Side-chain changes in a minibinder against a VirD4-like protein

The target is the Type IV secretory pathway VirD4 components-like protein from Mycobacteroides abscessus.

Target sequence: MTSETPDITAGITDLQSAFSVADTLLSNMTGHDRDDSSYWKAIATIPLAGLLYAVSPAGTGAGIAEARRIAGDREDTAGWLAAADTCNQPLLADALRKLIEYNPRQRASVQLIIQSALQ

Starting binder sequence: MSPKEKQDVEDVSKGFTDIVSAAIKSGSPQSNRLIERLKKELFAQLSKYYDDPKEIEQIIKELEEEAAQ

A model of the two together, with the target as the first chain:
């Protein structure tokens, strides 16, 4: 067998599956940290689902590596806006655009959580 | 409250109303569960700034009503 790992976005076909994968990734962040980010994890759910949907077969098909690249580019919002334009699910597209409209401190908090969830 | 604390409350309040507004439009079971989770988490956040749980519950109720408009 090759050493390939299944792409977690491969099963995303709709809003429900996008939320399910997002919840799984956020739940896997149960590692210990000193800051309680539970509220911002909840806030991050929809934008994370939107990013995953955008790179899934329902979107571009680029896969989770592209989601990681977009999440890791904290100085450039172009990837996030492209993901929003890819989503033909209004809830997800709106959440991705709202993320860009947060003040810099809020946006950094949400982006860090999404980046960490994708690791 | 200090100006920083007022800004922090405004920031979490805006985050709540923006996401809940989108979630209500969806109406999906996933969105509804997220709204209930967000209400619990917002309560915890506001507890940093307010001592009276009844006041916190009223703030959350008003924000949820605002999001539904």
């Amino acid at each position: 067998m090759t050493s390939e790992t299944p792409d977690i976005t491969a099963g995303i076909t709709d809003l429900q599956s996008a939320f399910s994968v997002a919840d799984t990734l956020l739940s896997n962040m149960t590692g210990h940290d000193r800051d309680d980010s539970s509220y911002w994890k909840a806030i991050a759910t929809i934008p994370l689902a939107g990013l995953l949907y955008a790179v899934s077969p329902a979107g571009t098909g680029a896969g989770i590596a592209e989601a990681r690249r977009i999440a890791g580019d904290r100085e450039d919002t172009a990837g996030w806006l492209a993901a929003a334009d890819t989503c033909n699910q209004p809830l997800l597209a709106d959440a991705l655009r709202k993320l860009i409209e947060y003040n810099p401190r809020q946006r950094a908090s949400v982006q860090l959580i999404i980046q960490s969830a994708l690791q | 409250m200090s100006p920083k604390e007022k800004q922090d409350v405004e920031d979490v309040s805006k985050g709540f109303t923006d996401i809940v507004s989108a979630a209500i439009k969806s109406g999906s079971p996933q969105s509804n569960r997220l709204i209930e989770r967000l209400k619990k988490e917002l309560f915890a956040q506001l507890s940093k700034y307010y001592d009276d749980p009844k006041e916190i519950e009223q703030i959350i109720k008003e924000l949820e009503e605002e999001a539904a408009q």

All structures and binding outcomes here are computed predictions, with no experimental measurement behind them.

Round 1. Is the binder likely to gain or lose affinity with the mutation R37V?

Prediction: Likely to lose affinity. Arg37, on the binder's second helix, rests against target Ala42. With valine there is no reliable model of the complex, so the cause is uncertain, though the short side chain may lack the necessary reach.

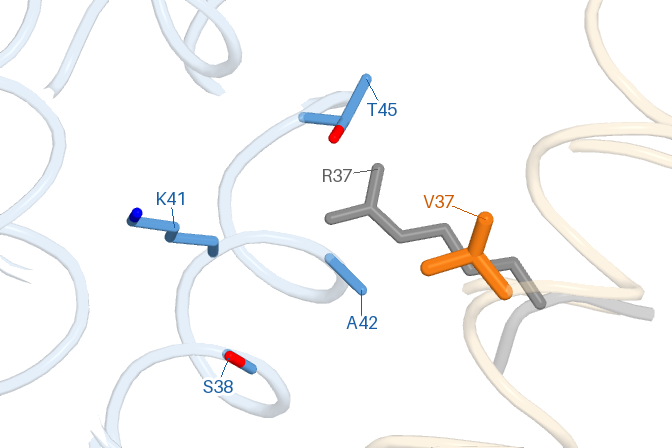
R37V, with the old side chain in gray, the new one in orange, and target Ser38, Lys41, Ala42 and Thr45 in blue. Here and below, any dashes link polar atoms that lie close in one sampled model; only those that persist from model to model count as bonds in the text.

Round 2. What is the binding outcome of L38W?

Prediction: A reduction. Binder Leu38, also on the second helix, makes nonpolar contact with target Ala42 and Ile43. The variant cannot be placed on the target with confidence, perhaps because tryptophan is too bulky for this spot.

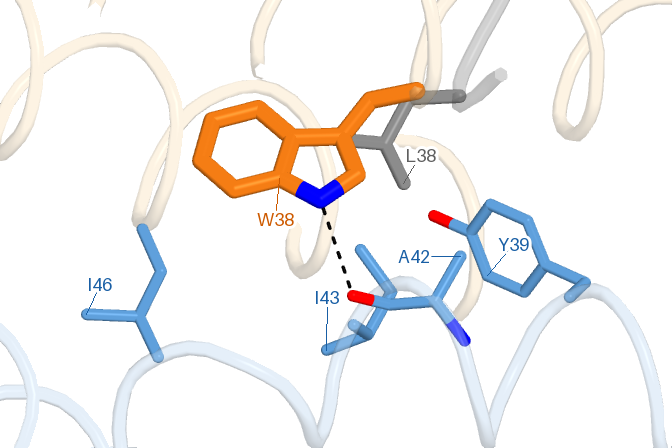
L38W beside target Tyr39, Ala42, Ile43 and Ile46.

Round 3. How does A22I rate as a change to binding?

Prediction: Highly beneficial, most likely. Ala22, on the binder's first helix, only grazes target Leu91. Isoleucine reaches target Ile46, Leu91, Asp94, Ala95 and Lys98, and seems to fill a largely nonpolar hollow, although binder Ser26 loses touch with Leu91. A22I joins the parent sequence, the best design so far and the base for the next mutation.

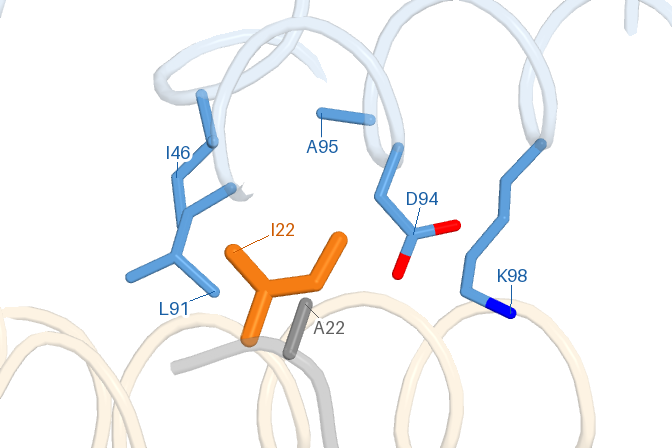
A22I among target Ile46, Leu91, Asp94, Ala95 and Lys98.

Round 4. Does I19L improve, impair or maintain binding?

Prediction: Likely impairs it severely. Binder Ile19, on the first helix, touches target Ile43, Ile46 and Pro47. Leucine keeps both isoleucine contacts and loses the proline, while binder Arg37 gains a salt bridge to target Asp23. These modest changes do not explain so large a drop.

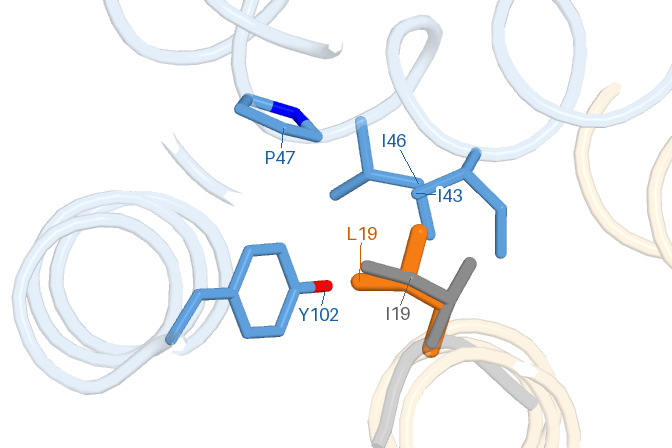
I19L with target Ile43, Ile46, Pro47 and Tyr102.

Round 5. Is the E41V variant likely to gain or lose affinity?

Prediction: Likely to lose a great deal. Glu41, on the binder's second helix, lies against target Ser38 and Tyr39 and hydrogen bonds to the serine. Valine touches both but cannot make that bond. Its loss probably drives the result, despite a new salt bridge from binder Asp8 to target Arg105.

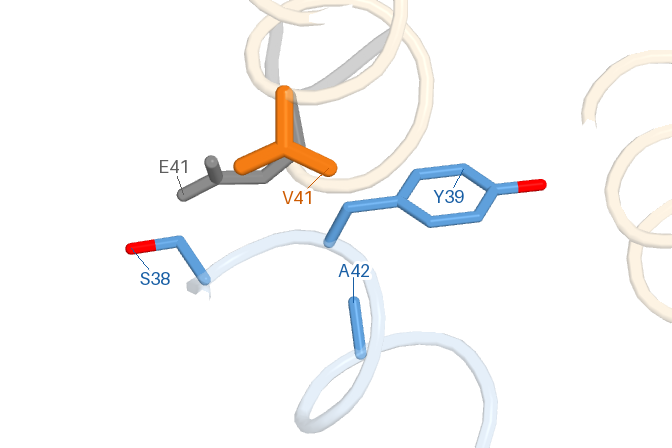
E41V beside target Ser38, Tyr39 and Ala42.

Round 6. What does A23R do to binding?

Prediction: A large reduction. Binder Ala23, on the first helix, just brushes target Ile46, whereas arginine presses on both Ile46 and Phe19. Binder Asp8 pairs with target Arg105, but binder Ile19, Ile22 and Arg37 lose target Pro47, Asp94 and Ala42, respectively. A long, charged side chain on this nonpolar patch may unsettle the surrounding fit.

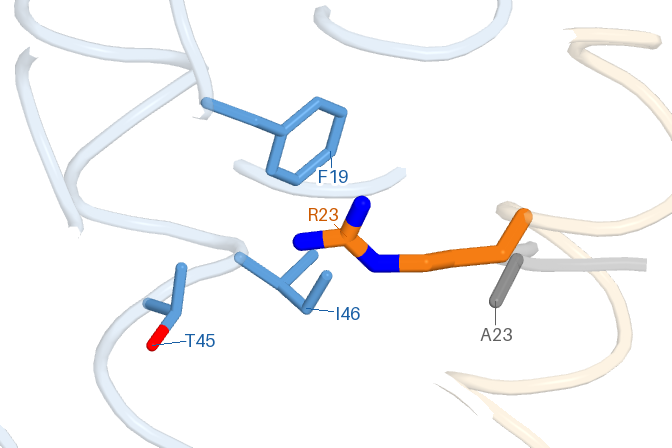
A23R with target Phe19, Thr45 and Ile46.

Round 7. How should L34M be rated for binding?

Prediction: Very harmful, most likely. Leu34, on the binder's second helix, sits against target Ala42, Thr45 and Ile46. Methionine keeps only Thr45, and a new salt bridge from binder Asp18 to target Lys98 does not compensate. Branched leucine seems to fit this surface better than a flexible, unbranched chain.

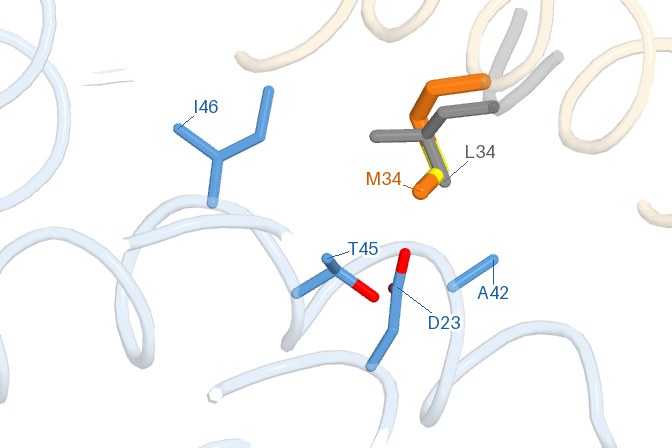
L34M near target Asp23, Ala42, Thr45 and Ile46.

Round 8. Is binding improved, impaired or maintained by A23M?

Prediction: Likely impaired, and badly. Methionine makes fuller contact with target Ile46 than alanine does, yet binder Ile19 again parts from target Pro47. Since methionine is neutral, length may be the problem it shares with arginine.

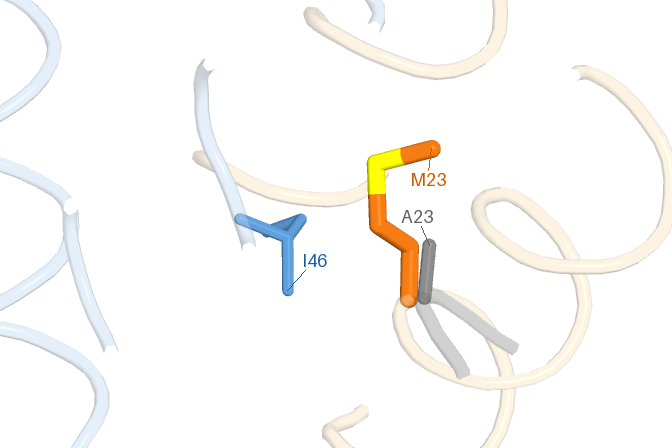
A23M next to target Ile46.

Round 9. Should affinity rise or fall with I19V?

Prediction: Likely neither; affinity probably holds. Valine keeps target Ile43 and Ile46 and loses Pro47, while binder Asp8 gains a salt bridge to target Arg105. Leucine loses the same proline contact, so that loss alone cannot explain round 4. The parent sequence keeps Ile19.

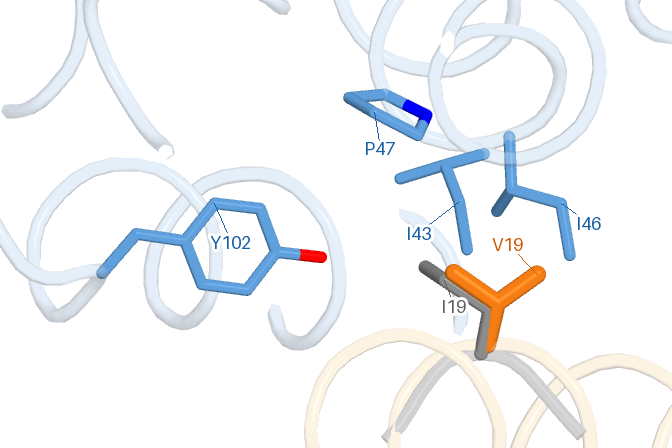
I19V with target Ile43, Ile46, Pro47 and Tyr102.

Round 10. What is the binding outcome of F16E?

Prediction: A steep reduction. Phe16, on the binder's first helix, hydrogen bonds to target Tyr39 through its backbone, and the variant yields no trustworthy bound structure. Glutamate has the same backbone, so the damage may come from putting a charge where a ring supports nonpolar packing.

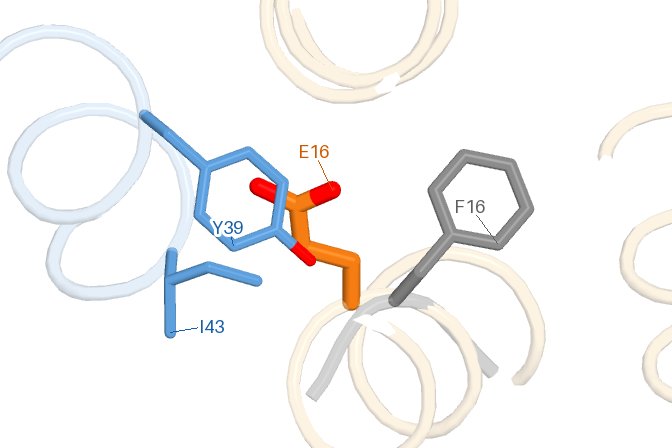
F16E laid onto the parent sequence's pose, with target Tyr39 and Ile43.

Round 11. How does V12L rate as a change to binding?

Prediction: Beneficial, most likely. At this first-helix position, both residues touch target Tyr39 and Trp40 and make a backbone hydrogen bond to Tyr39. Elsewhere, binder Leu38 now reaches that tyrosine and binder Asp8 forms a salt bridge with target Arg105, so the benefit may be indirect. V12L is carried forward.

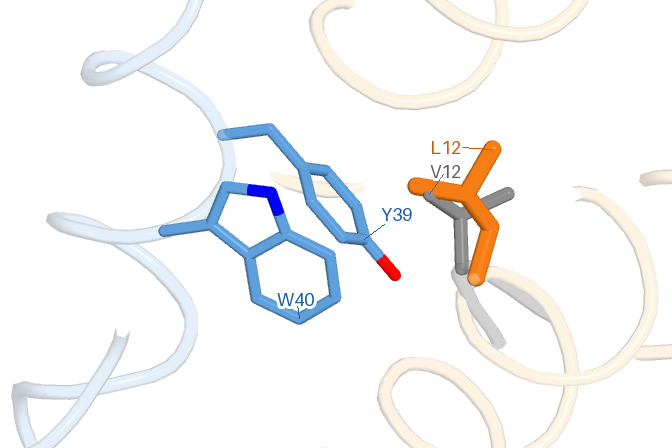
V12L beside target Tyr39 and Trp40.

Round 12. Does S28Y improve, impair or maintain binding?

Prediction: Likely impairs it. Ser28, in a binder loop, scarcely meets target Gln16, while tyrosine lies against Gln16 and Phe19. However, binder Leu34 loses target Phe19, and binder Asp11 loses its salt bridge to target Arg105. The ring may displace better contacts than it adds.

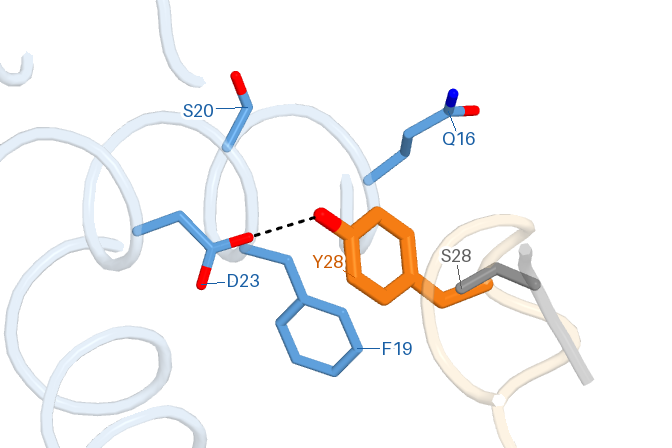
S28Y near target Gln16, Phe19, Ser20 and Asp23.

Round 13. Is the S26I variant likely to gain or lose affinity?

Prediction: Likely to gain affinity. Ser26, late in the binder's first helix, touches target Leu15. Isoleucine spans target Leu15 and Leu91, which plausibly suit a hydrophobic partner better than a small polar one. Although binder Ile19 loses target Ile46, S26I enters the parent sequence.

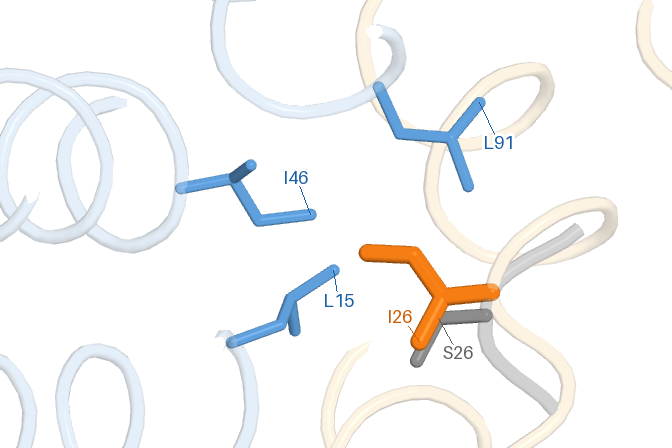
S26I with target Leu15, Ile46 and Leu91.

Round 14. What does I19M do to binding?

Prediction: No meaningful shift. Methionine touches target Ile43 and Pro47, as isoleucine now does. Binder Ser31 gains target Phe19, while binder Leu38 loses target Tyr39 and binder Asp11 loses its salt bridge to target Arg105. These changes may roughly cancel, and Ile19 stays.

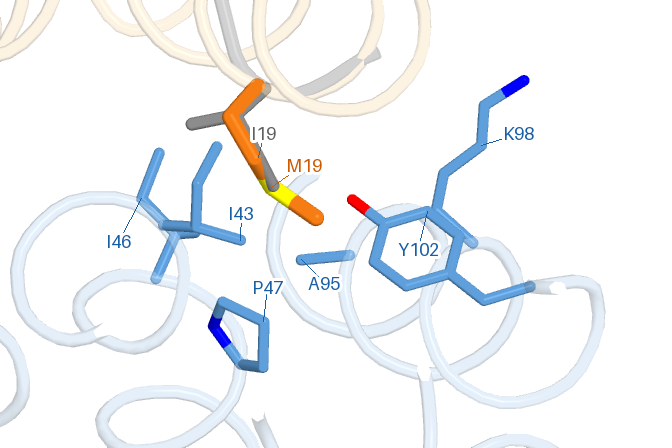
I19M among target Ile43, Ile46, Pro47, Ala95, Lys98 and Tyr102.

Round 15. How should A23L be rated for binding?

Prediction: Neutral, most likely. Leucine settles against target Phe19 and Ile46. In exchange, binder Ile22 loses target Ile46, binder Ile26 loses target Leu91, and binder Gln30 loses its hydrogen bond to the backbone of target Gln16. Leucine may be easier to accommodate than the longer arginine or methionine, though the parent sequence has also changed since those rounds. Ala23 stays.

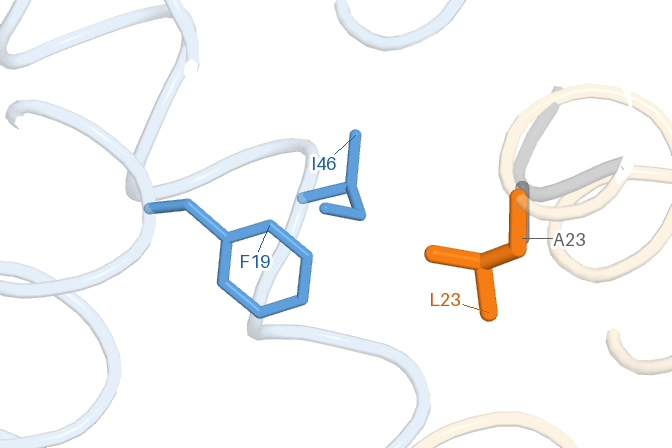
A23L beside target Phe19 and Ile46.

Round 16. Is binding improved, impaired or maintained by Q45K?

Prediction: Likely maintained. Gln45, on the binder's second helix, leans on target Tyr39. Lysine does too, and adds a hydrogen bond to the backbone of target Asp36, perhaps worth little in competition with water. The mutation is not kept.

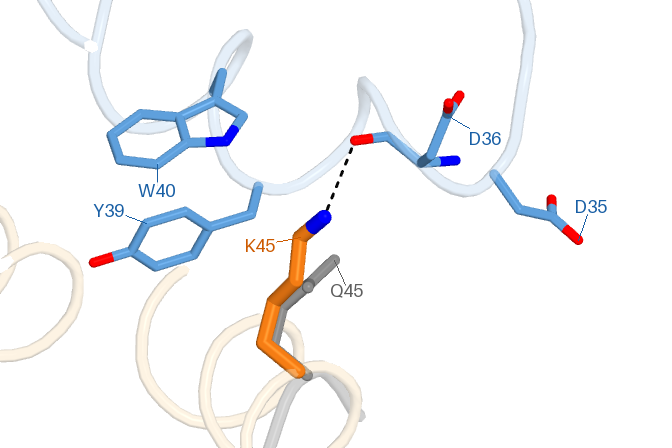
Q45K near target Asp35, Asp36, Tyr39 and Trp40.

Round 17. Should affinity rise or fall with L12V?

Prediction: Likely neither; affinity is expected to hold. Valine preserves the contacts with target Tyr39 and Trp40, including the backbone hydrogen bond. The contacts do not explain why leucine's earlier advantage fades now that the binder carries Ile26. The parent sequence keeps Leu12.

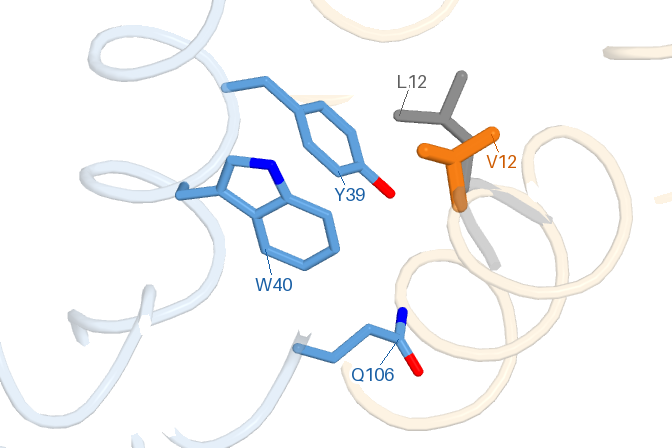
L12V with target Tyr39, Trp40 and Gln106.

Round 18. What is the binding outcome of F16Y?

Prediction: No appreciable change. The backbone hydrogen bond to target Tyr39 persists. Set beside F16E, this suggests that the position suits an uncharged aromatic ring, with or without a hydroxyl. Phe16 stays.

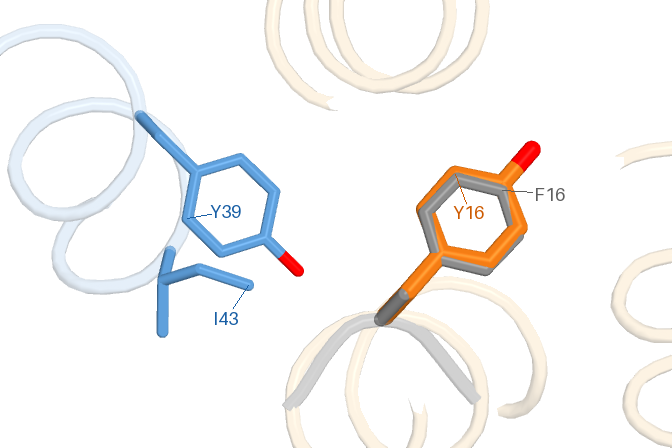
F16Y beside target Tyr39 and Ile43.

The best design overall carries V12L, A22I and S26I. Its interface is modelled with confidence, and it is predicted to bind far better than the start.

Final binder sequence: MSPKEKQDVEDLSKGFTDIVSIAIKIGSPQSNRLIERLKKELFAQLSKYYDDPKEIEQIIKELEEEAAQ

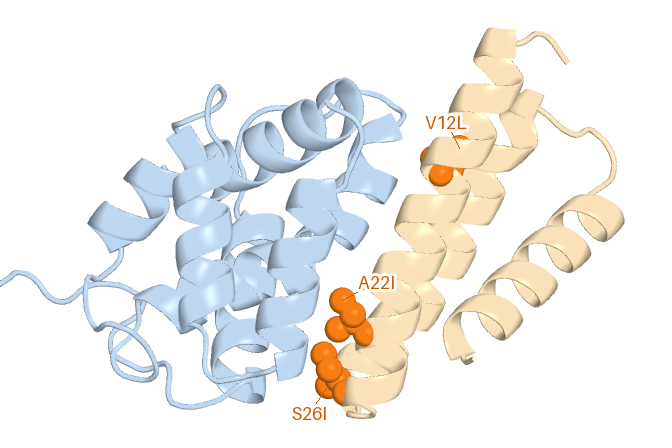
The whole final complex, with the target in pale blue, the binder in pale orange and the side chains that differ from the start as orange spheres.

The predictions favor a binder whose first two helices lay branched hydrophobic side chains on the target's nonpolar surface. Binder Ile22 gives the largest gain, reaching between target Ile46, Leu91 and Ala95, and binder Ile26 extends the patch to target Leu15. Leucines at binder positions 34 and 38 cover target Ala42 and its neighbors. Binder position 19 accepts isoleucine, valine or methionine, position 16 phenylalanine or tyrosine, and position 12 leucine or, in the final setting, valine. Alanine is enough at position 23.

Around this core, the predictions favor keeping binder Glu41 for its hydrogen bond to target Ser38, and binder Arg37 against target Ala42. The final model also pairs binder Asp8 and Asp11 with target Arg105, and binder Gln30 with target Gln16 and Ser20, though no round tests these directly.

In the binder, the predictions disfavor glutamate at 16, leucine at 19, arginine or methionine at 23, tyrosine at 28, methionine at 34, tryptophan at 38, and valine at 37 or 41. A larger side chain appears to help where it fills open space, and to gain nothing or do harm where it displaces useful contacts.